An arginine on a helix of the CP4-57 regulatory protein AlpA, from Pseudomonadota, sat between two tryptophans in the sequence and met acidic side chains from both chains of the starting antibody Fv. All structures and binding effects described here were computed, and none was measured in a laboratory.

Target sequence: MTTQTAPKREVPPIHPSATHASDLQLAARYGVGRATIWRWAQNGRIPQPVKLSPGCTRWRLADLEEWEAAQ

Starting design: VH: EVQLVESGGGLVQPGGSLRLSCAASGFTISSYAMTWVRQAPGKGLEWVSYIFAIDGFTYYADSVKGRFTISRDNSKNTLYLQMNSLRAEDTAVYYCARELSYGGYEYLDVWGQGTLVTVSS VL: DIQMTQSPSSLSASVGDRVTITCQASQDIRDFLNWYQQKPGKAPKLLIYDARYLYTGVPSRFSGSGSGTDFTFTISSLQPEDIATYYCQQALRDPLTFGQGTKVEIK

Here is the predicted structure of the unmutated complex.
């Protein structure tokens, strides 16, 4: 029996008015897993996230857009 | 069938070098993050290194940084671990593994059978 | 580095018993925790990913729960083929780290 890939999680689209994105939304945006987003941030490869409240850490879309433009 | 096969293990003296190979079949290694994990005899699993698919970025455990180099040859669909300045504590079975990043999930879904490296005088 | 501590280090149980293994992270790893099974002489095999999701083809007697720093792995009814060492592994931060393992044996 061959190992199968896990099914994709449903990813809510980034609302046009949104100022922040979740790890799952960024994972979908960049075509990687959620853990990769966190490890990229740890390693300085993408902008640092901000903690909006306990249990709620998000990335500023403005930071990401600035970073993407510089790539 | 998706498969990873390690080779290149053996007996080596302290200070010596070895290069491990991990031949992949059934998938393209440049499309996945690839990882080395080792296990000393009778001990637990220890992550060694990985190489990212997208840009080939590499990262190493502190215990091997500066001595080991992970790389891949996409034309041969093969992952490598160059091990220099080997020490007795590097004695382990070395596994290569594929990290699956799909739908927001990340885990080591395919592992090779392992290759034994023994560092002893 | 994030240290992962499993408890117990080993256990013996009878066929049909419920087996529970815990894994504690030294800092918050959210839900980025995987569980692997390793039978003697074999490579590890993924059972549970992201703390609670059953990997494809894994029997439903295996389950996982938890978030943050405290995680639990359960075998609802131990079978003879479940003799193995079980490892948790965090994926939130480099370096990726494993628990020390829990050896499960049949009485």
């Amino acid at each position: 029996m061959t190992t199968q890939t896990a099914p994709k999680r449903e990813v809510p689209p980034i609302h046009p008015s949104a100022t922040h994105a979740s790890d799952l939304q960024l994972a979908a945006r960049y075509g990687v897993g959620r853990a990769t987003i966190w490890r990229w941030a740890q390693n300085g490869r993408i902008p640092q996230p901000v903690k909006l409240s306990p249990g709620c850490t998000r990335w500023r879309l403005a930071d990401l857009e600035e970073w993407e433009a510089a790539q | 069938e998706v498969q990873l096969v390690e080779s290149g293990g053996g007996l080596v003296q302290p200070g010596g070098s070895l290069r491990l190979s991990c031949a992949a079949s059934g998938f393209t290694i440049s499309s996945y993050a690839m990882t080395w994990v080792r296990q000393a005899p009778g001990k637990g699993l220890e992550w060694v290194s990985y190489i990212f698919a997208i840009d080939g970025f590499t990262y190493y455990a502190d215990s091997v940084k500066g001595r080991f180099t992970i790389s891949r040859d996409n034309s041969k669909n093969t992952l490598y671990l160059q091990m220099n300045s080997l020490r007795a504590e590097d004695t382990a079975v070395y596994y290569c593994a594929r990290e699956l990043s799909y739908g927001g999930y990340e885990y080591l879904d395919v592992w090779g059978q392992g290759t034994l490296v023994t560092v002893s005088s | 580095d994030i240290q992962m501590t499993q408890s117990p280090s080993s256990l013996s149980a009878s066929v049909g018993d419920r087996v529970t293994i815990t894994c504690q992270a030294s800092q918050d790893i959210r839900d980025f925790l995987n569980w692997y099974q390793q039978k003697p002489g074999k490579a590890p095999k993924l059972l549970i990913y992201d703390a609670r999701y059953l990997y494809t083809g894994v029997p439903s007697r295996f389950s996982g729960s938890g978030s943050g720093t405290d995680f639990t792995f359960t075998i609802s009814s131990l079978q003879p083929e479940d003799i193995a060492t079980y490892y948790c592994q965090q994926a939130l931060r480099d370096p990726l780290t494993f628990g020390q393992g829990t050896k499960v044996e049949i009485k």

Binder residues carry H: (heavy) or L: (light), numbered sequentially along each chain, while target residues have no prefix. That arginine was Arg39.

The first design combined H:p.Tyr102Phe and H:p.Tyr105Phe in CDR-H3. H:Tyr102 had rested on Ala6, while H:Tyr105 lay against Pro7 and Arg9 and hydrogen-bonded to the latter. The model suggested that affinity stayed about where it was, and the start remained the working design. H:Phe102 made no steady contact and H:Phe105 kept only the Arg9 packing, so the hydroxyls apparently contributed little.

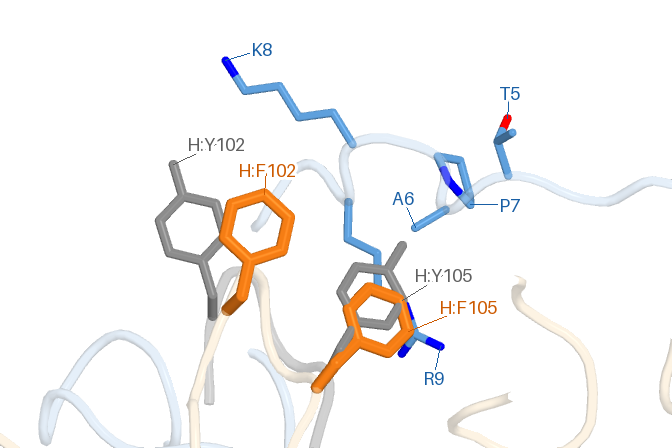
H:p.Tyr102Phe and H:p.Tyr105Phe near target residues Thr5 to Arg9, with old side chains gray, new ones orange and the target blue. Here and below, any dashes link polar atoms that lie close in one sampled model; some don't hold up in repeat predictions, and the text doesn't count them.

Next came H:p.Phe57Leu and L:p.Phe32Leu. The heavy-chain ring had leaned on Arg45, and the light-chain ring on Arg34, Ala35 and Trp38. With this pair, the predicted association deteriorated. No reliable pose emerged; perhaps leucine could not replace a flat ring at one or both sites.

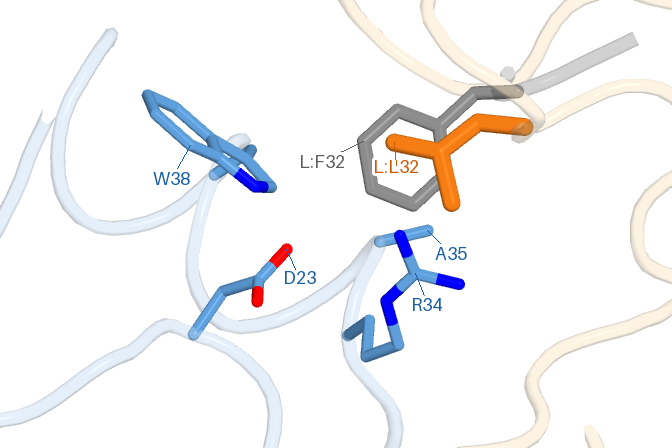
L:p.Phe32Leu beside Arg34, Ala35 and Trp38.

Those rings changed again in H:p.Phe57Lys and L:p.Phe32Ile, joined by H:p.Gly103Asp at a glycine that grazed Arg9. Predicted affinity declined from the working design. The binder could not be placed with confidence. Lysine near Arg45 might have been repelled, though either other replacement could have been responsible.

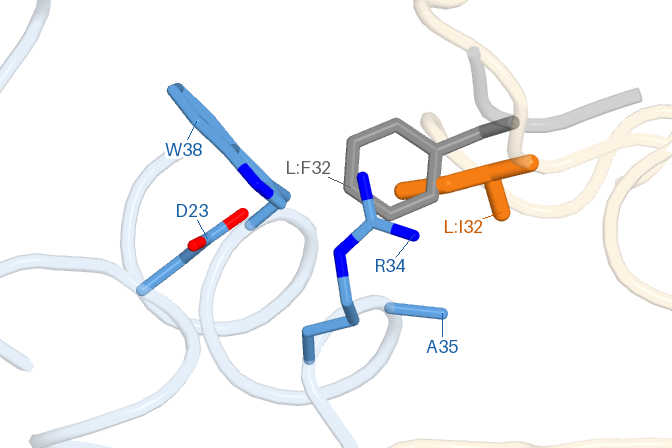
L:p.Phe32Ile with Arg34, Ala35 and Trp38.

H:p.Glu106Ser was paired with L:p.Thr56Ser. The glutamate had packed along Gly33, Ala35 and Thr36, hydrogen-bonded to the Ala35 and Thr36 backbone and the Thr36 side chain, and formed a salt bridge with Arg39. The threonine only brushed Gln4 and Thr5. Computed binding decreased, and the pose became uncertain. The glutamate seemed the likelier loss, since serine has neither its reach nor its charge.

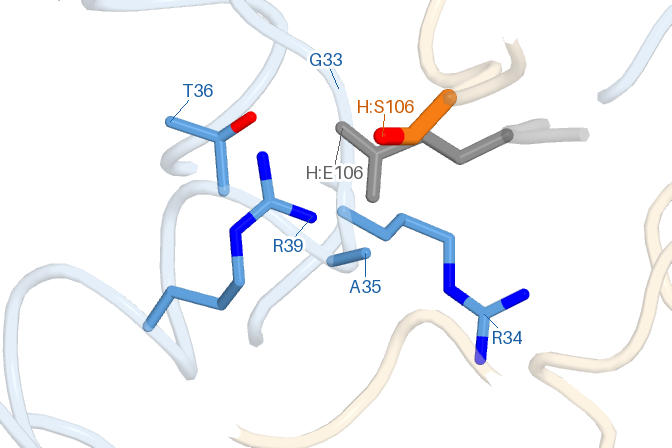
H:p.Glu106Ser near Gly33, Ala35, Thr36 and Arg39.

H:p.Tyr107Ser and L:p.Asp50Gly replaced a tyrosine with no steady target contact and an aspartate salt-bridged to Arg9 and Arg34. The model put affinity lower than before and offered no dependable complex. Removing a countercharge from these arginines was a plausible cause, although the tyrosine may have supported CDR-H3.

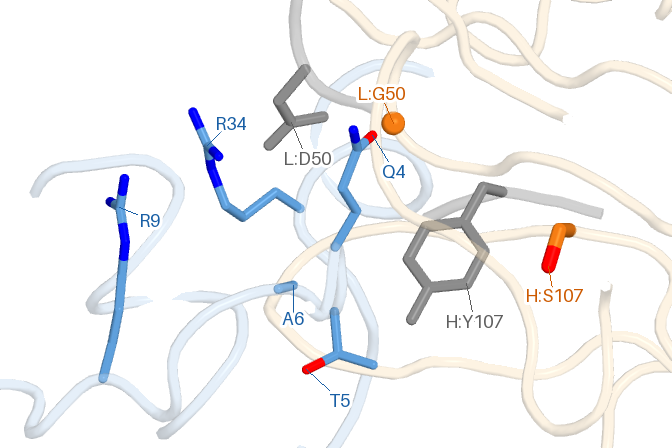
L:p.Asp50Gly and H:p.Tyr107Ser, with Gln4, Ala6, Arg9 and Arg34.

Another design introduced H:p.Leu100Pro and L:p.Leu96Pro. Only the light-chain leucine had steadily touched the target, at Arg39. The modelled association seemed to hold, and the working design was unchanged. Neither proline made a lasting contact. H:Tyr102 picked up Gly31, while H:Gly104 lost its backbone bond to Arg34 and H:Tyr105 let go of Arg9, suggesting that CDR-H3 could shift at little cost.

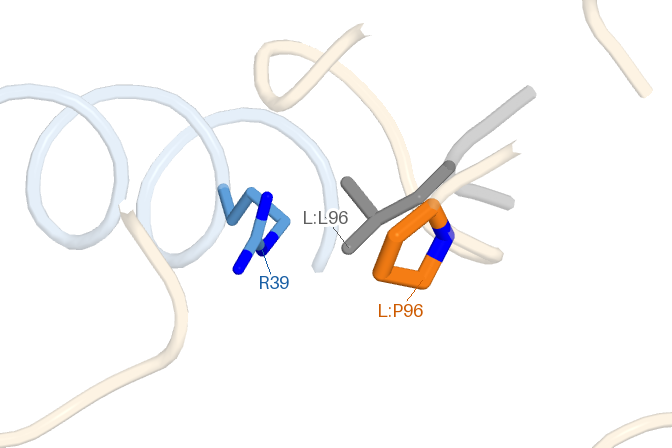
L:p.Leu96Pro next to Arg39.

H:p.Phe52Asp and L:p.Phe32Val removed one ring lying against Trp40 and Arg45 and another covering Arg34, Ala35 and Trp38. Predicted affinity fell below that of the working design. With no trustworthy pose to inspect, lost nonpolar cover around either tryptophan was only a reasonable guess.

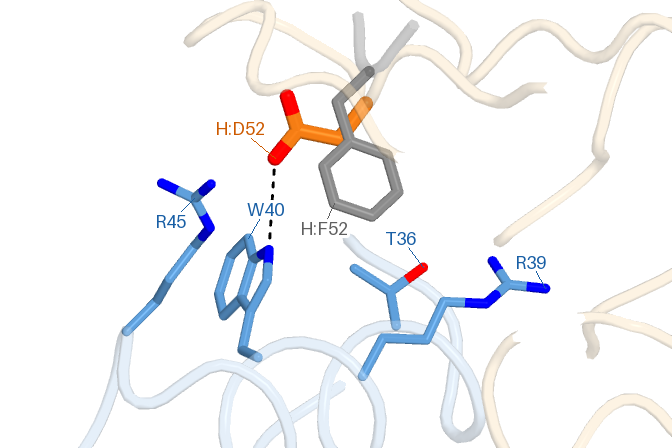
H:p.Phe52Asp among Thr36, Arg39, Trp40 and Arg45.

H:p.Ile54Thr changed a residue resting on Trp40, and L:p.Asp50Arg reversed the charge facing Arg9 and Arg34. The computed change in binding was a decrease, with the binder's position unresolved. An arginine facing arginines would be expected to repel them, although the more polar threonine might also have mattered.

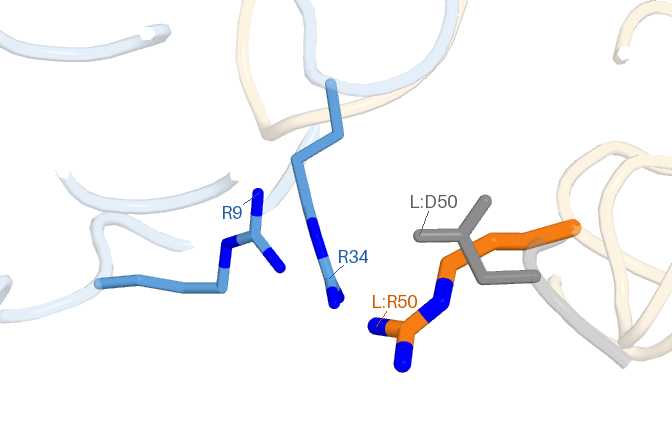
L:p.Asp50Arg facing Arg9 and Arg34.

H:p.Tyr107Asn then came with L:p.Arg30Pro. The tyrosine had no stable target partner, whereas the CDR-L1 arginine lay against Trp38. The model indicated weaker affinity and settled on no convincing arrangement. Proline may have sacrificed the Trp38 contact or bent the loop, or the tyrosine may have been needed within the antibody.

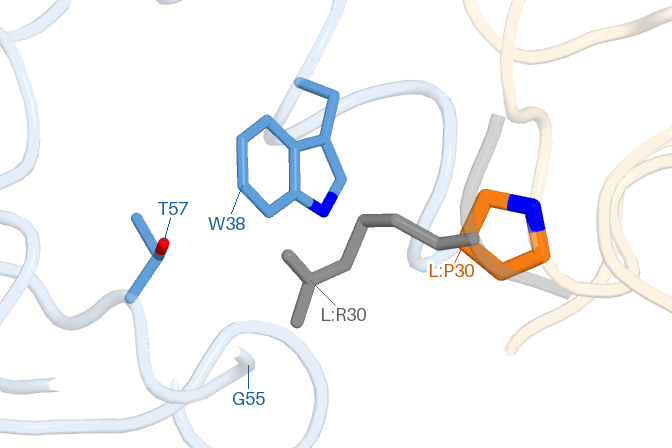
L:p.Arg30Pro near Trp38, Gly55 and Thr57.

H:p.Tyr102Lys, L:p.Tyr49Phe and L:p.Arg93Lys altered both tyrosines on Ala6 and an arginine on Gln42. With these, the predicted association appeared unchanged, and they were not carried forward. H:Lys102 found no steady partner, but L:Phe49 and L:Lys93 preserved the old packing, as such conservative replacements often do. L:Tyr53 and L:Leu54 gained contacts along Thr3 to Thr5 without evident benefit.

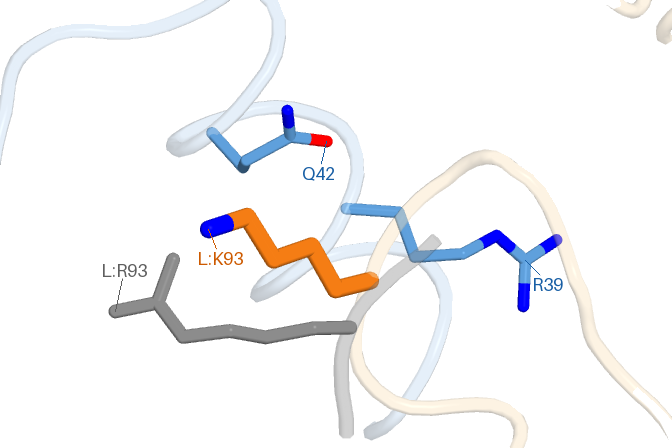
L:p.Arg93Lys beside Arg39 and Gln42.

L:p.Phe32Met, L:p.Ala91Ile and L:p.Leu92Ile were tried together. The phenylalanine had covered Arg34, Ala35 and Trp38, the alanine's backbone had bonded to Arg39, and the leucine had touched Trp38. Predicted affinity showed a large improvement, and this became the working design. Those contacts all survived and L:Ile91 added packing on Ala35, although H:Glu106 lost its bond to the Ala35 backbone. Flexible methionine and the larger residue at L:91 probably fitted the helix more closely, but no replacement was tested alone.

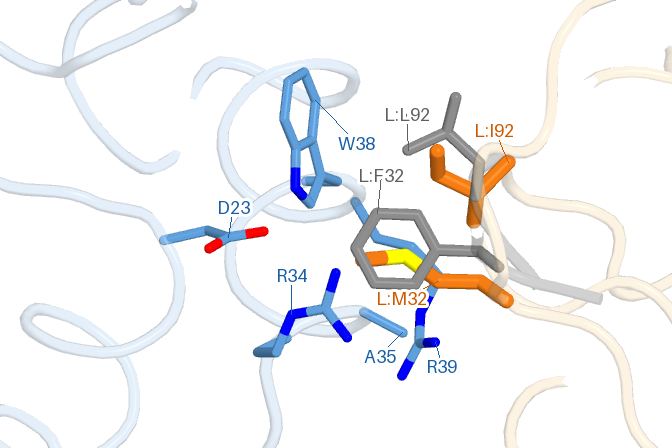
L:p.Phe32Met and L:p.Leu92Ile around Arg34, Ala35, Trp38 and Arg39.

On that background, H:p.Ala53Lys changed a residue without steady contact, and L:p.Arg93Asn changed the one against Gln42. Computed binding increased, so both entered the working design. H:Lys53 just reached Gly31 and Val32, L:Asn93 stayed on Gln42, and H:Phe57 gained Asn43. These small changes did not clearly explain the gain, though shedding a positive charge near Arg39 may have helped.

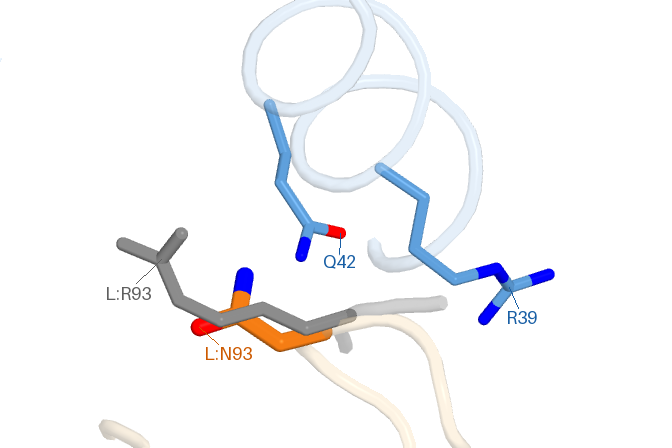
L:p.Arg93Asn with Arg39 and Gln42.

H:p.Ser101Val and L:p.Asp94Phe followed. The serine had hydrogen-bonded to the Gly33 backbone. The aspartate had packed and formed a salt bridge with Arg39, bonded to Gln42 through backbone, and hydrogen-bonded to Asn43. The model left affinity roughly where it was, and neither replacement was kept. H:Val101 packed on Gly33 and L:Phe94 on Arg39, while H:Glu106 also lost its Arg39 salt bridge. That packing, with new contacts from H:Lys53 to Gly31 and from H:Tyr105 and H:Glu106 to Arg34, may have offset the polar losses.

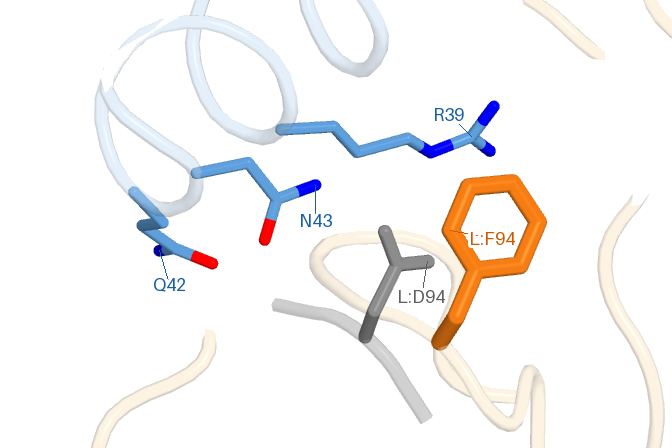
L:p.Asp94Phe near Arg39, Gln42 and Asn43.

H:p.Tyr102Leu and L:p.Tyr49Asp replaced tyrosines that by then did little: the first had no steady contact, and the second, in the framework, skimmed Ala6. With them, the modelled association improved, giving a new working design. H:Leu102 packed on Gly31 and L:Asp49 formed a salt bridge with Lys8. H:Lys53 engaged Gly31 and Val32, and H:Ser101 paired backbones with Gly33, while some contacts to Trp40, Arg34 and Gly33 disappeared elsewhere. The added charge pair and a closer fit on the Gly31 to Gly33 loop were both plausible contributors.

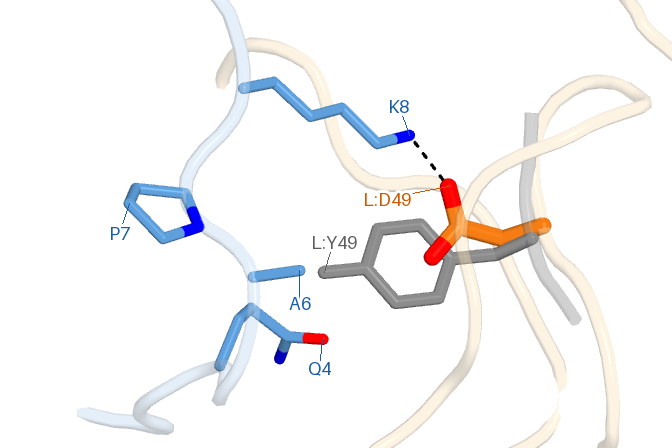
L:p.Tyr49Asp beside Gln4, Ala6, Pro7 and Lys8.

H:p.Tyr105Leu and L:p.Asp94Ala altered a ring now lying on Lys8 and the aspartate engaging Arg39, Gln42 and Asn43. Predicted affinity dropped from the working design. H:Leu105 only grazed Lys8, Arg9 and Gly33, and L:Ala94 held no steady contact. H:Ser101 and H:Gly103 lost backbone bonds to Gly33 and Val32, and new contacts from H:Tyr50, H:Phe52 and H:Gly104 apparently could not compensate. Unlike phenylalanine, alanine offered no packing in exchange for the salt bridge, which may explain part of the decline.

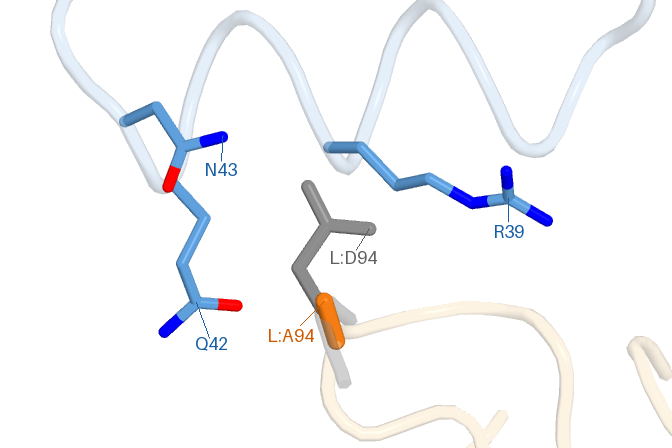
L:p.Asp94Ala with Arg39, Gln42 and Asn43.

H:p.Gly103Tyr was combined with L:p.Asp94Phe. The glycine had made backbone-to-backbone bonds with Val32 and Arg34, and the aspartate had its usual partners, Arg39, Gln42 and Asn43. Computed binding decreased sharply. H:Tyr103 packed and hydrogen-bonded at Gln4 instead, and L:Phe94 kept only Arg39 packing. H:Phe52 moved from Val32 to Trp40, H:Lys53 left Val32, and H:Ser101 lost its backbone pairing with Gly33. Because L:Phe94 had been tolerated earlier, albeit in different company, the likelier cause was a bulky ring prying CDR-H3 off the target loop.

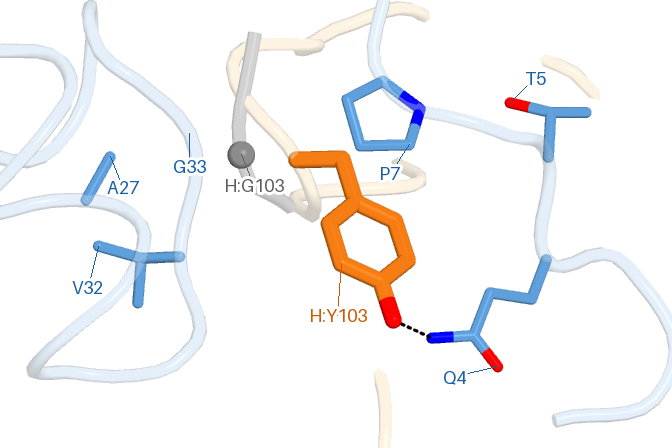
H:p.Gly103Tyr with Gln4, Pro7, Val32 and Gly33.

The best design overall carried H:p.Ala53Lys, H:p.Tyr102Leu, L:p.Phe32Met, L:p.Tyr49Asp, L:p.Ala91Ile, L:p.Leu92Ile and L:p.Arg93Asn. It was predicted to bind far better than the start, with a confidently modelled interface.

Final design: VH: EVQLVESGGGLVQPGGSLRLSCAASGFTISSYAMTWVRQAPGKGLEWVSYIFKIDGFTYYADSVKGRFTISRDNSKNTLYLQMNSLRAEDTAVYYCARELSLGGYEYLDVWGQGTLVTVSS VL: DIQMTQSPSSLSASVGDRVTITCQASQDIRDMLNWYQQKPGKAPKLLIDDARYLYTGVPSRFSGSGSGTDFTFTISSLQPEDIATYYCQQIINDPLTFGQGTKVEIK

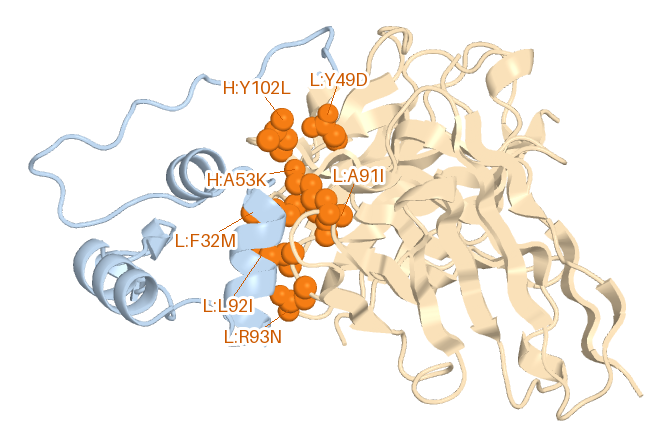
The whole final complex, with the target pale blue, the binder pale orange and side chains that differ from the start as orange spheres.

Bearing in mind that replacements always came in groups, the predictions favored acidic side chains facing this target's basic ones: H:Glu99, H:Glu106 and L:Asp94 at Arg39, L:Asp31 and L:Asp50 at Arg34, L:Asp49 and L:Asp50 at Lys8, and H:Asp55 at Arg45. They favored nonpolar cover over Ala35 and Trp38 from L:Met32, L:Ile91 and L:Ile92, with aromatic rings retained at H:52, H:57 and H:105. Along Gly31 to Arg34, they favored a close-lying CDR-H3, with glycine at H:103 leaving room for backbone bonds, while H:102 and L:93 accepted varied side chains.

The changes to avoid, each seen only in designs predicted to bind worse, were removing or reversing the charge at L:50, shortening H:Glu106, adding a side chain at H:103, and placing branched aliphatic residues at L:32, alanine at L:94 or proline at L:30. The predictions also favored leaving H:Ile54 and H:Tyr107 in place.